# How a nanobody's CDR3 meets a HEPN domain: substitutions along one modelled interface

The target is a HEPN domain-containing protein from unclassified Roseateles, and the sequence used here may be one domain of it. Everything below, from the structures to the verdicts on each candidate, comes from a structure prediction model; nobody has measured binding in the lab.

Target sequence: MSVSSRNLFTLARSLSTSTDEATLRAAISRAYYAAYHRCLDWERQLPRRGSDTGVHGVHACLISRLESPHRHCSPLQAQRSKAIGKQLREQRDRRTFADYSIHGHLPRQFVSAQLTSTADLLKQCDQSNGSPRSGKRRTR

The binder is a nanobody of 116 residues. Both chains are numbered sequentially, not by an antibody scheme.

Starting design: EVKLVESGGGLVQPGGSLRLSCAASGSLSDLYKAGWYRQTPGKQRDLVADIDDKRKTTYGDSVKGRFTISRDNTKNTVYLQMNSLKPEDTAVYYCYGYDSLARLYWGQGTQVTVSS

Predicted starting complex, target first:
Amino acid sequence: MSVSSRNLFTLARSLSTSTDEATLRAAISRAYYAAYHRCLDWERQLPRRGSDTGVHGVHACLISRLESPHRHCSPLQAQRSKAIGKQLREQRDRRTFADYSIHGHLPRQFVSAQLTSTADLLKQCDQSNGSPRSGKRRTR
Amino acid sequence: EVKLVESGGGLVQPGGSLRLSCAASGSLSDLYKAGWYRQTPGKQRDLVADIDDKRKTTYGDSVKGRFTISRDNTKNTVYLQMNSLKPEDTAVYYCYGYDSLARLYWGQGTQVTVSS
Repeated sequence: MSVSSRNLFTLARSLSTSTDEATLRAAISRAYYAAYHRCLDWERQLPRRGSDTGVHGVHACLISRLESPHRHCSPLQAQRSKAIGKQLREQRDRRTFADYSIHGHLPRQFVSAQLTSTADLLKQCDQSNGSPRSGKRRTR
Repeated sequence: EVKLVESGGGLVQPGGSLRLSCAASGSLSDLYKAGWYRQTPGKQRDLVADIDDKRKTTYGDSVKGRFTISRDNTKNTVYLQMNSLKPEDTAVYYCYGYDSLARLYWGQGTQVTVSS
């Protein structure tokens, strides 16, 4: 049994109504993982992976590949890949702060910014990458 | 976009003082909050001090009364004055900040070593 990106985001939204800071930090983390896994699925639809040369860690590698799309991507695919990668990077940074900066207060705007950003990212990933099924190849 | 660069780290004797500087390449006034974390090997980063855009300060319990944070928006710099240094203050000190859009920025770190 698996959990979808939508299930993770629904959980994040539910947690975000809490007044408990630890629960709010968990909301940011769940929203980020929803975005991360959706981006992995979105990337599989590209003709080729982008570049993660010299990058370490699965999160950083995905972000690098999205920000550095392969030359086989159409201009629209490349533009969308870069935009998605930049958004995921900002969300990863908020998640890292929420998970590891336990002695400071979590700014309330981090929660709202994360939820809004994740919702926008999921929506962008759900949009078509352009051609449905009538792409041009060779003529016979 | 804001880039943060630390300076002022080094070796100092117990009881000594150091002043760390964190220069912002963009406008420091764009940061809602800026400050310092520190990290020893094998441990998570701990808050040392931060200061918001209204100059409200927060200090970690272990540094209260010994460290003073300030920000100078005209020089695009955040300062950490560290007095009465102890061996347990030995760490890599990271400047950090975030803007009103909750975008985070981290420096590369500067080593502070307190030993005889």

In the model, the starting nanobody sits on two helical stretches of the target and the loop between them. The first stretch supplies R89, E90, D93, R94, F97 and Y100, the loop runs through S101, H103 and P107, and the second stretch supplies Q109, F110 and A113. CDR3 does most of the work. Its Y96 lies against F97, Y98 covers P107 and F110, R103 rests on E90, and L104 fills the space between D93, F97 and F110. A102 hydrogen-bonds to R94 through its backbone and touches F110. The framework adds Y37 against S101, Q44 against Y100 and D46 against H103.

## CDR3 over F97 and F110

The first candidate carried L104->G, which swaps a branched apolar side chain for a bare hydrogen. In the parent, L104 nestled among the target's D93, F97 and F110. The candidate underperformed the parent in silico, and the model could not settle on a placement for it. Losing the apolar bulk that faced two phenylalanines is a likely reason. The parent stayed as it was.

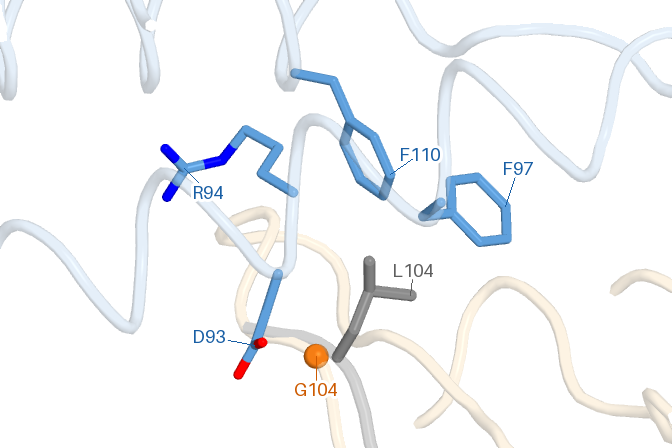
Close-up of L104->G, with the old side chain in gray, the new residue in orange and target residues D93, R94, F97 and F110 in blue. Only one of the repeated predictions is pictured each time, with dashes for its possible hydrogen bonds; the text counts only contacts that most of the models share.

Next came Y96->K. Y96 had stacked its ring against the target's F97, and the substitution puts a flexible, positively charged chain there. This candidate was inferior by the score, again without a trustworthy pose, so it was not kept. Lysine probably makes a poor partner for an aromatic neighbor that had been covered by another ring.

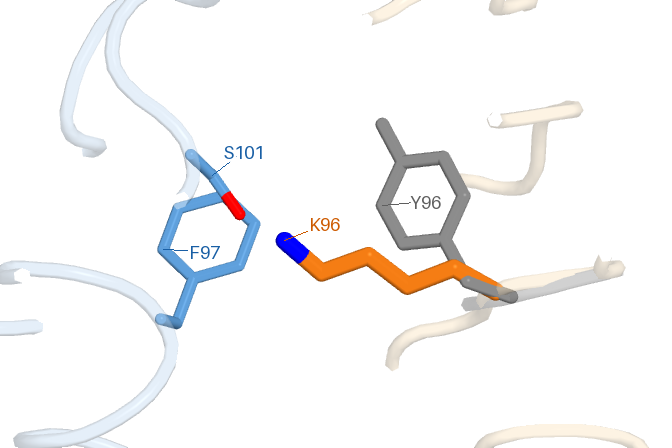
Y96->K laid onto the earlier design's pose, with target residues F97 and S101 drawn.

Y98->S changed the residue that covered the target's P107 and F110, leaving a small polar group in place of a large aromatic one. By the score it was inferior to the parent, which was retained. No reliable complex was predicted here either. Serine is likely too short and too polar to cover that apolar pair.

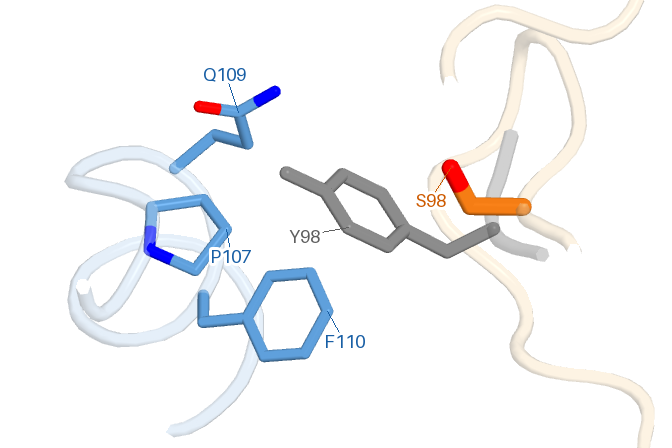
Y98->S laid onto the earlier design's pose, with target residues P107, Q109 and F110 drawn.

## Residues 101 and 102, beside the second helix

A102->Y enlarged a small CDR3 residue whose backbone hydrogen-bonded to R94 and whose side chain only met F110. The candidate outperformed the parent in silico by a large margin and became the new parent. The backbone bond to R94 persisted, while the tyrosine now reached P107, Q109 and F110. Elsewhere, E1 formed a salt bridge with the target's K86, Q44 reached I102, and the backbones of R45 and Y100 hydrogen-bonded. The simplest inference is that a large aromatic side chain covers surface that alanine left open.

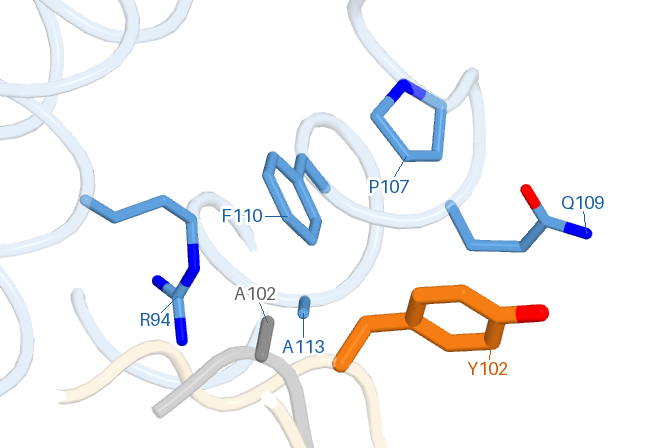
Close-up of A102->Y, with target residues R94, P107, Q109, F110 and A113 drawn.

One position earlier, L101->K replaced an apolar side chain with a charged one. L101 had only grazing contact with the target's A113. The result was level with the parent, which was left unchanged. Lysine grazed A113 just as lightly, so this position probably lies too far out for its chemistry to matter much.

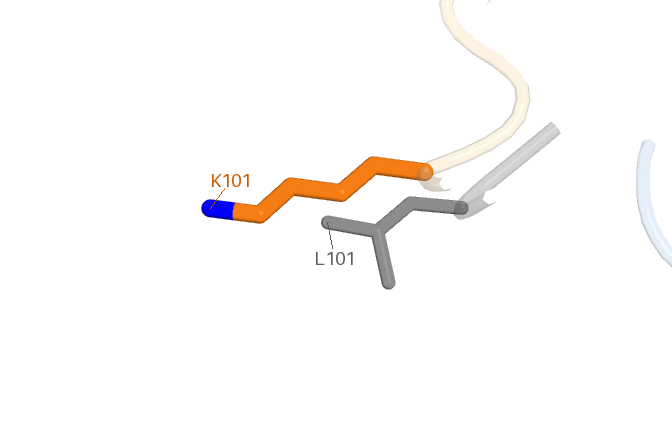
Close-up of L101->K; no target residue lies close enough to be drawn.

A34->V/Y102->A combined a CDR1 change, at a residue with no steady target contact, with a return to alanine at 102, where tyrosine had been touching P107, Q109 and F110. The pair was far inferior by the score and was dropped. Alanine kept the backbone bond to R94 and its contact with Q109 and F110, but P107 was lost. Y96 regained F97, yet the E1 salt bridge, the R45 backbone bond and a hydrogen bond from W106 to the backbone of D93 all disappeared. The smaller side chain at 102 is a plausible contributor, though the pair alone cannot separate it from A34->V.

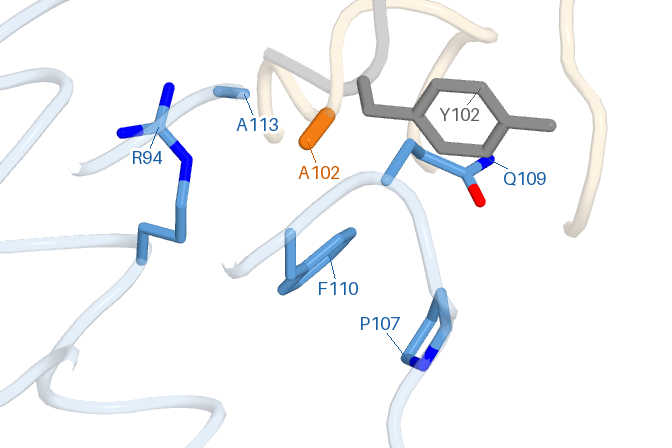
Close-up of Y102->A, with target residues R94, P107, Q109, F110 and A113 drawn.

## Position 105 and the neighboring CDR1

Y105->R placed a positive charge in CDR3 where a tyrosine had made only slight contact with the target's D93. This candidate was superior by the score and replaced the parent. The arginine formed a salt bridge with D93, although it also came near the like-charged R89, and the E1 salt bridge with K86 was lost. Opposite charges meeting at D93 offer a reasonable explanation for the gain.

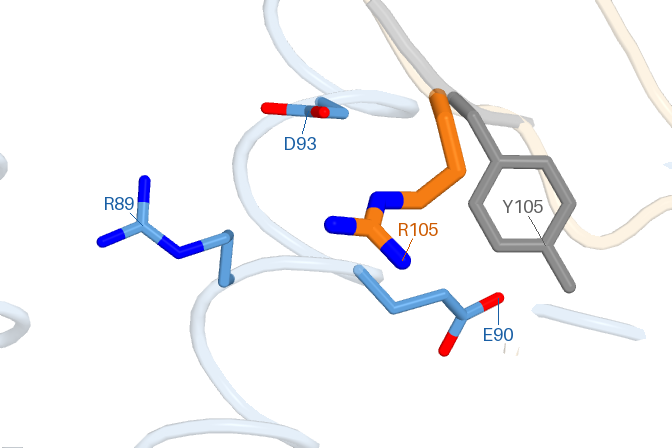
Close-up of Y105->R, with target residues R89, E90 and D93 drawn.

L31->F changed a CDR1 residue that had no steady contact with the target, giving it a larger, aromatic side chain. In silico, the candidate and its parent were about equal, and the parent remained. Phenylalanine found no steady contact either, which fits the flat result.

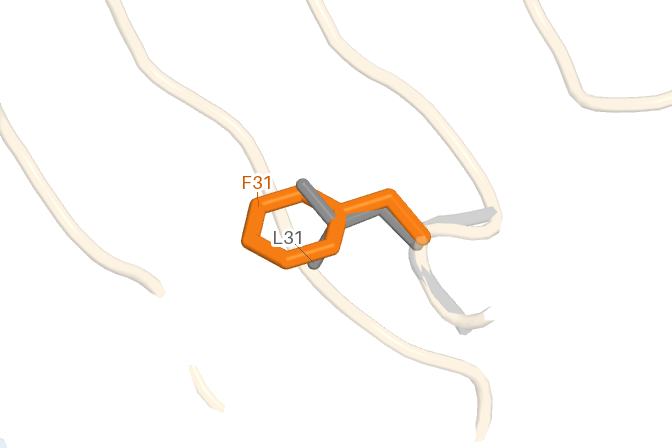
Close-up of L31->F; no target residue lies close enough to be drawn.

## CDR2 and the CDR3 contact surface

R55->G/Y102->A joined a CDR2 change, away from any steady target contact, to another removal of the tyrosine at 102. In this parent, Y102 touched P107, Q109 and F110 and also hydrogen-bonded to Q109. The candidate underperformed the parent by a wide margin in silico and was not carried forward. Alanine kept the backbone bond to R94 and the contact with F110 only, and R105 lost its salt bridge with D93. Lost side-chain bulk at 102 may again be involved, but R55->G came with it.

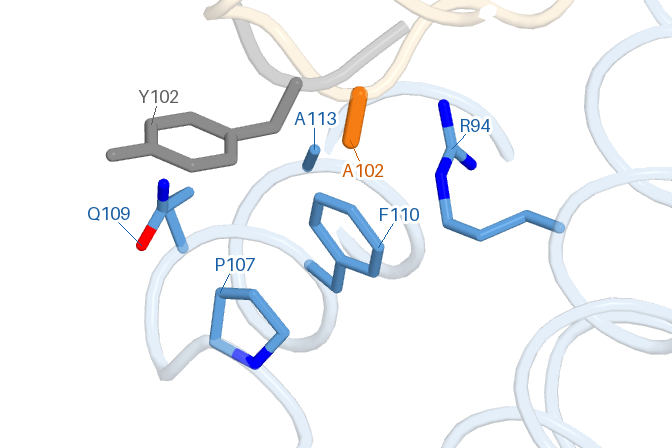
Close-up of Y102->A, with target residues R94, P107, Q109, F110 and A113 drawn.

L104->I exchanged one branched apolar side chain for another of the same size, at the position set against D93, F97 and F110. The score showed no real difference, and the parent was kept. Isoleucine held all three contacts and added R94. Similar bulk and similar apolar character probably account for the tie.

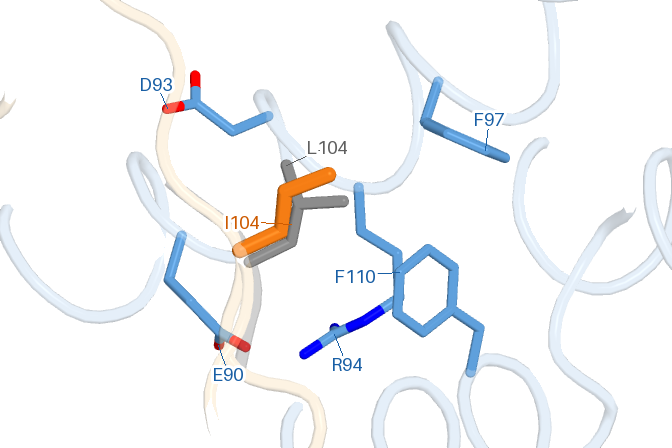
Close-up of L104->I, with target residues E90, D93, R94, F97 and F110 drawn.

Y98->W/Y102->L altered two tyrosines at once: Y98, which lay against F110 in this parent, and Y102, with its contacts to P107, Q109 and F110 and its hydrogen bond to Q109. The double substitution was far inferior by the score, leaving the parent in place. The whole pose shifted. W98 spread over D93, R94, F97 and F110, and L102 met Q109, F110 and A113, while Y32 moved onto P107 and F110. In exchange, Y37 lost F97 and S101, and Q44 lost I102. Extra contacts in CDR3 evidently did not compensate, and the two changes cannot be told apart.

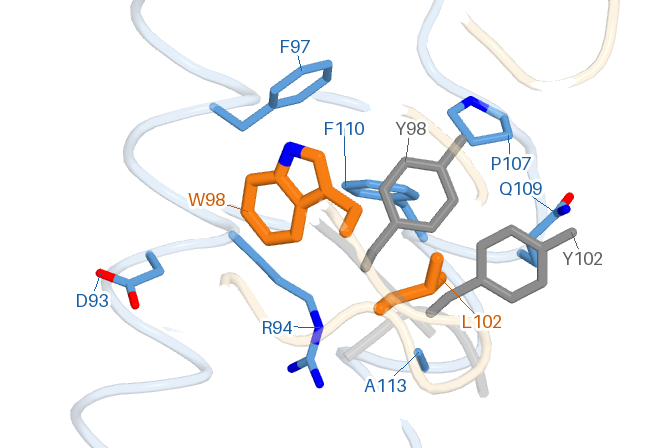
Close-up of Y98->W/Y102->L, with target residues D93, R94, F97, P107, Q109, F110 and A113 drawn.

L101->F returned to the position that only grazes A113, this time with an aromatic ring. It scored about the same as the parent, which stood. F101 still just grazed A113. Nearby, R105 gave up its salt bridge with D93 and rested on E90 instead, and the contacts do not explain why that shift left the score flat.

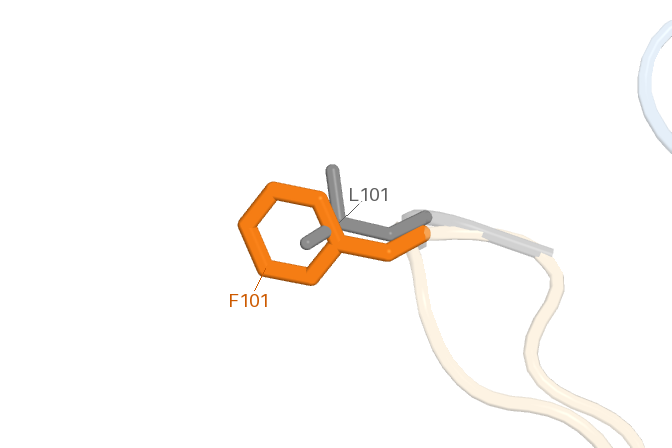
Close-up of L101->F; no target residue lies close enough to be drawn.

Y98->L/L104->F swapped the characters of two neighbors in the apolar patch, where Y98 met F110 and L104 met D93, F97 and F110. This candidate fell far short of the parent in silico and was discarded. The model gave no dependable placement. One ring was lost and another added in a crowded area, so a poorer fit is plausible, but neither change can be blamed alone.

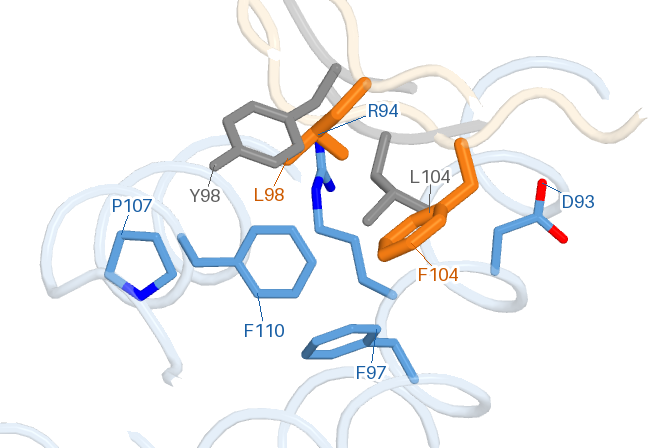
Close-up of Y98->L/L104->F, with target residues D93, R94, F97, P107 and F110 drawn.

## Position 102 and the outlying loops

Y102->N was a single substitution, replacing the tyrosine that touched P107, Q109 and F110 with a shorter, polar side chain. It was far inferior by the score, so Y102 remained in the parent. No convincing pose emerged. Asparagine can hydrogen-bond, but it lacks the aromatic bulk, which is the likelier loss here.

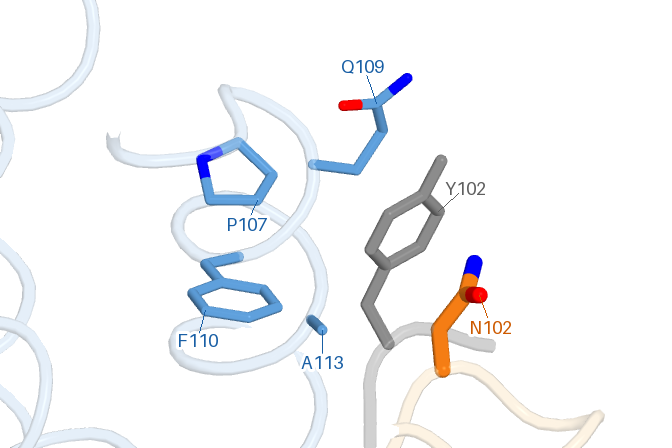
Y102->N laid onto the earlier design's pose, with target residues P107, Q109, F110 and A113 drawn.

Y32->L/D53->N changed one residue in CDR1 and one in CDR2, neither with a steady contact to the target. The candidate was superior by the score and became the parent. L32 and N53 made no steady contacts either, so the interface offers no explanation, and the gain cannot be assigned to one of them.

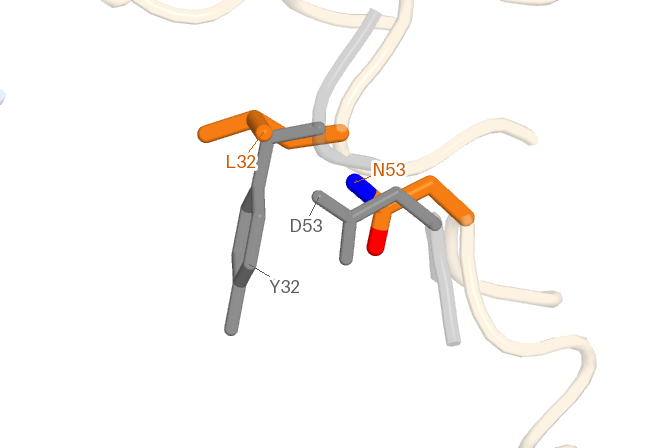
Close-up of Y32->L/D53->N; no target residue lies close enough to be drawn.

## The overall best design

That candidate is the overall best, predicted to be far superior to the starting design. It carries A102->Y, Y105->R, Y32->L and D53->N.

Final design: EVKLVESGGGLVQPGGSLRLSCAASGSLSDLLKAGWYRQTPGKQRDLVADIDNKRKTTYGDSVKGRFTISRDNTKNTVYLQMNSLKPEDTAVYYCYGYDSLYRLRWGQGTQVTVSS

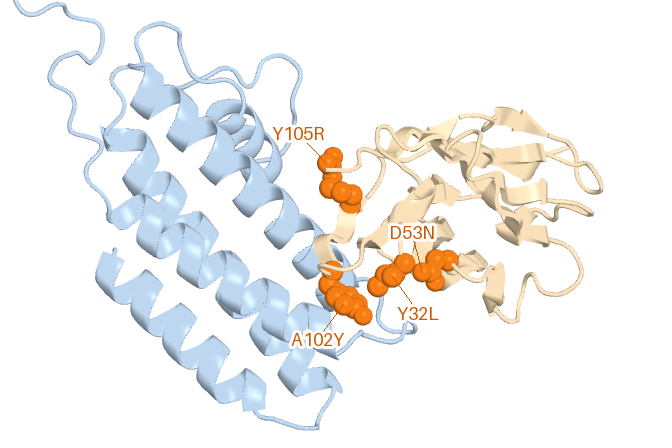
The whole final complex, with the target in pale blue, the binder in pale orange and the side chains that differ from the start as orange spheres.

## What this target wants from a binder

The predictions favor a CDR3 that covers the target's F97, P107 and F110 with well-fitted apolar and aromatic side chains. Position 102 gives the clearest lesson: tyrosine was much better than alanine, and asparagine alone was much worse than tyrosine. Leucine also fared badly there, but only alongside Y98->W.

Position 104 favors a branched apolar side chain, since leucine and isoleucine were equivalent and glycine was worse. Phenylalanine there remains unresolved because Y98->L came with it. Tyrosine is the safest choice at 98: serine was worse alone, and tryptophan and leucine each failed in pairs. At 96, tyrosine was favored over lysine.

Near D93, a positive charge at 105 is expected to help, as arginine did. The framework supports this arrangement through Y37, Q44, R45, D46 and W106, none of which was varied. Position 101 tolerated both lysine and phenylalanine, and 31 accepted phenylalanine, so neither looks like a strong lever. What to avoid is shrinking the side chain at 98, 102 or 104, or putting lysine against F97. The benefit of Y32->L/D53->N is worth keeping, but as a pair whose cause is unknown.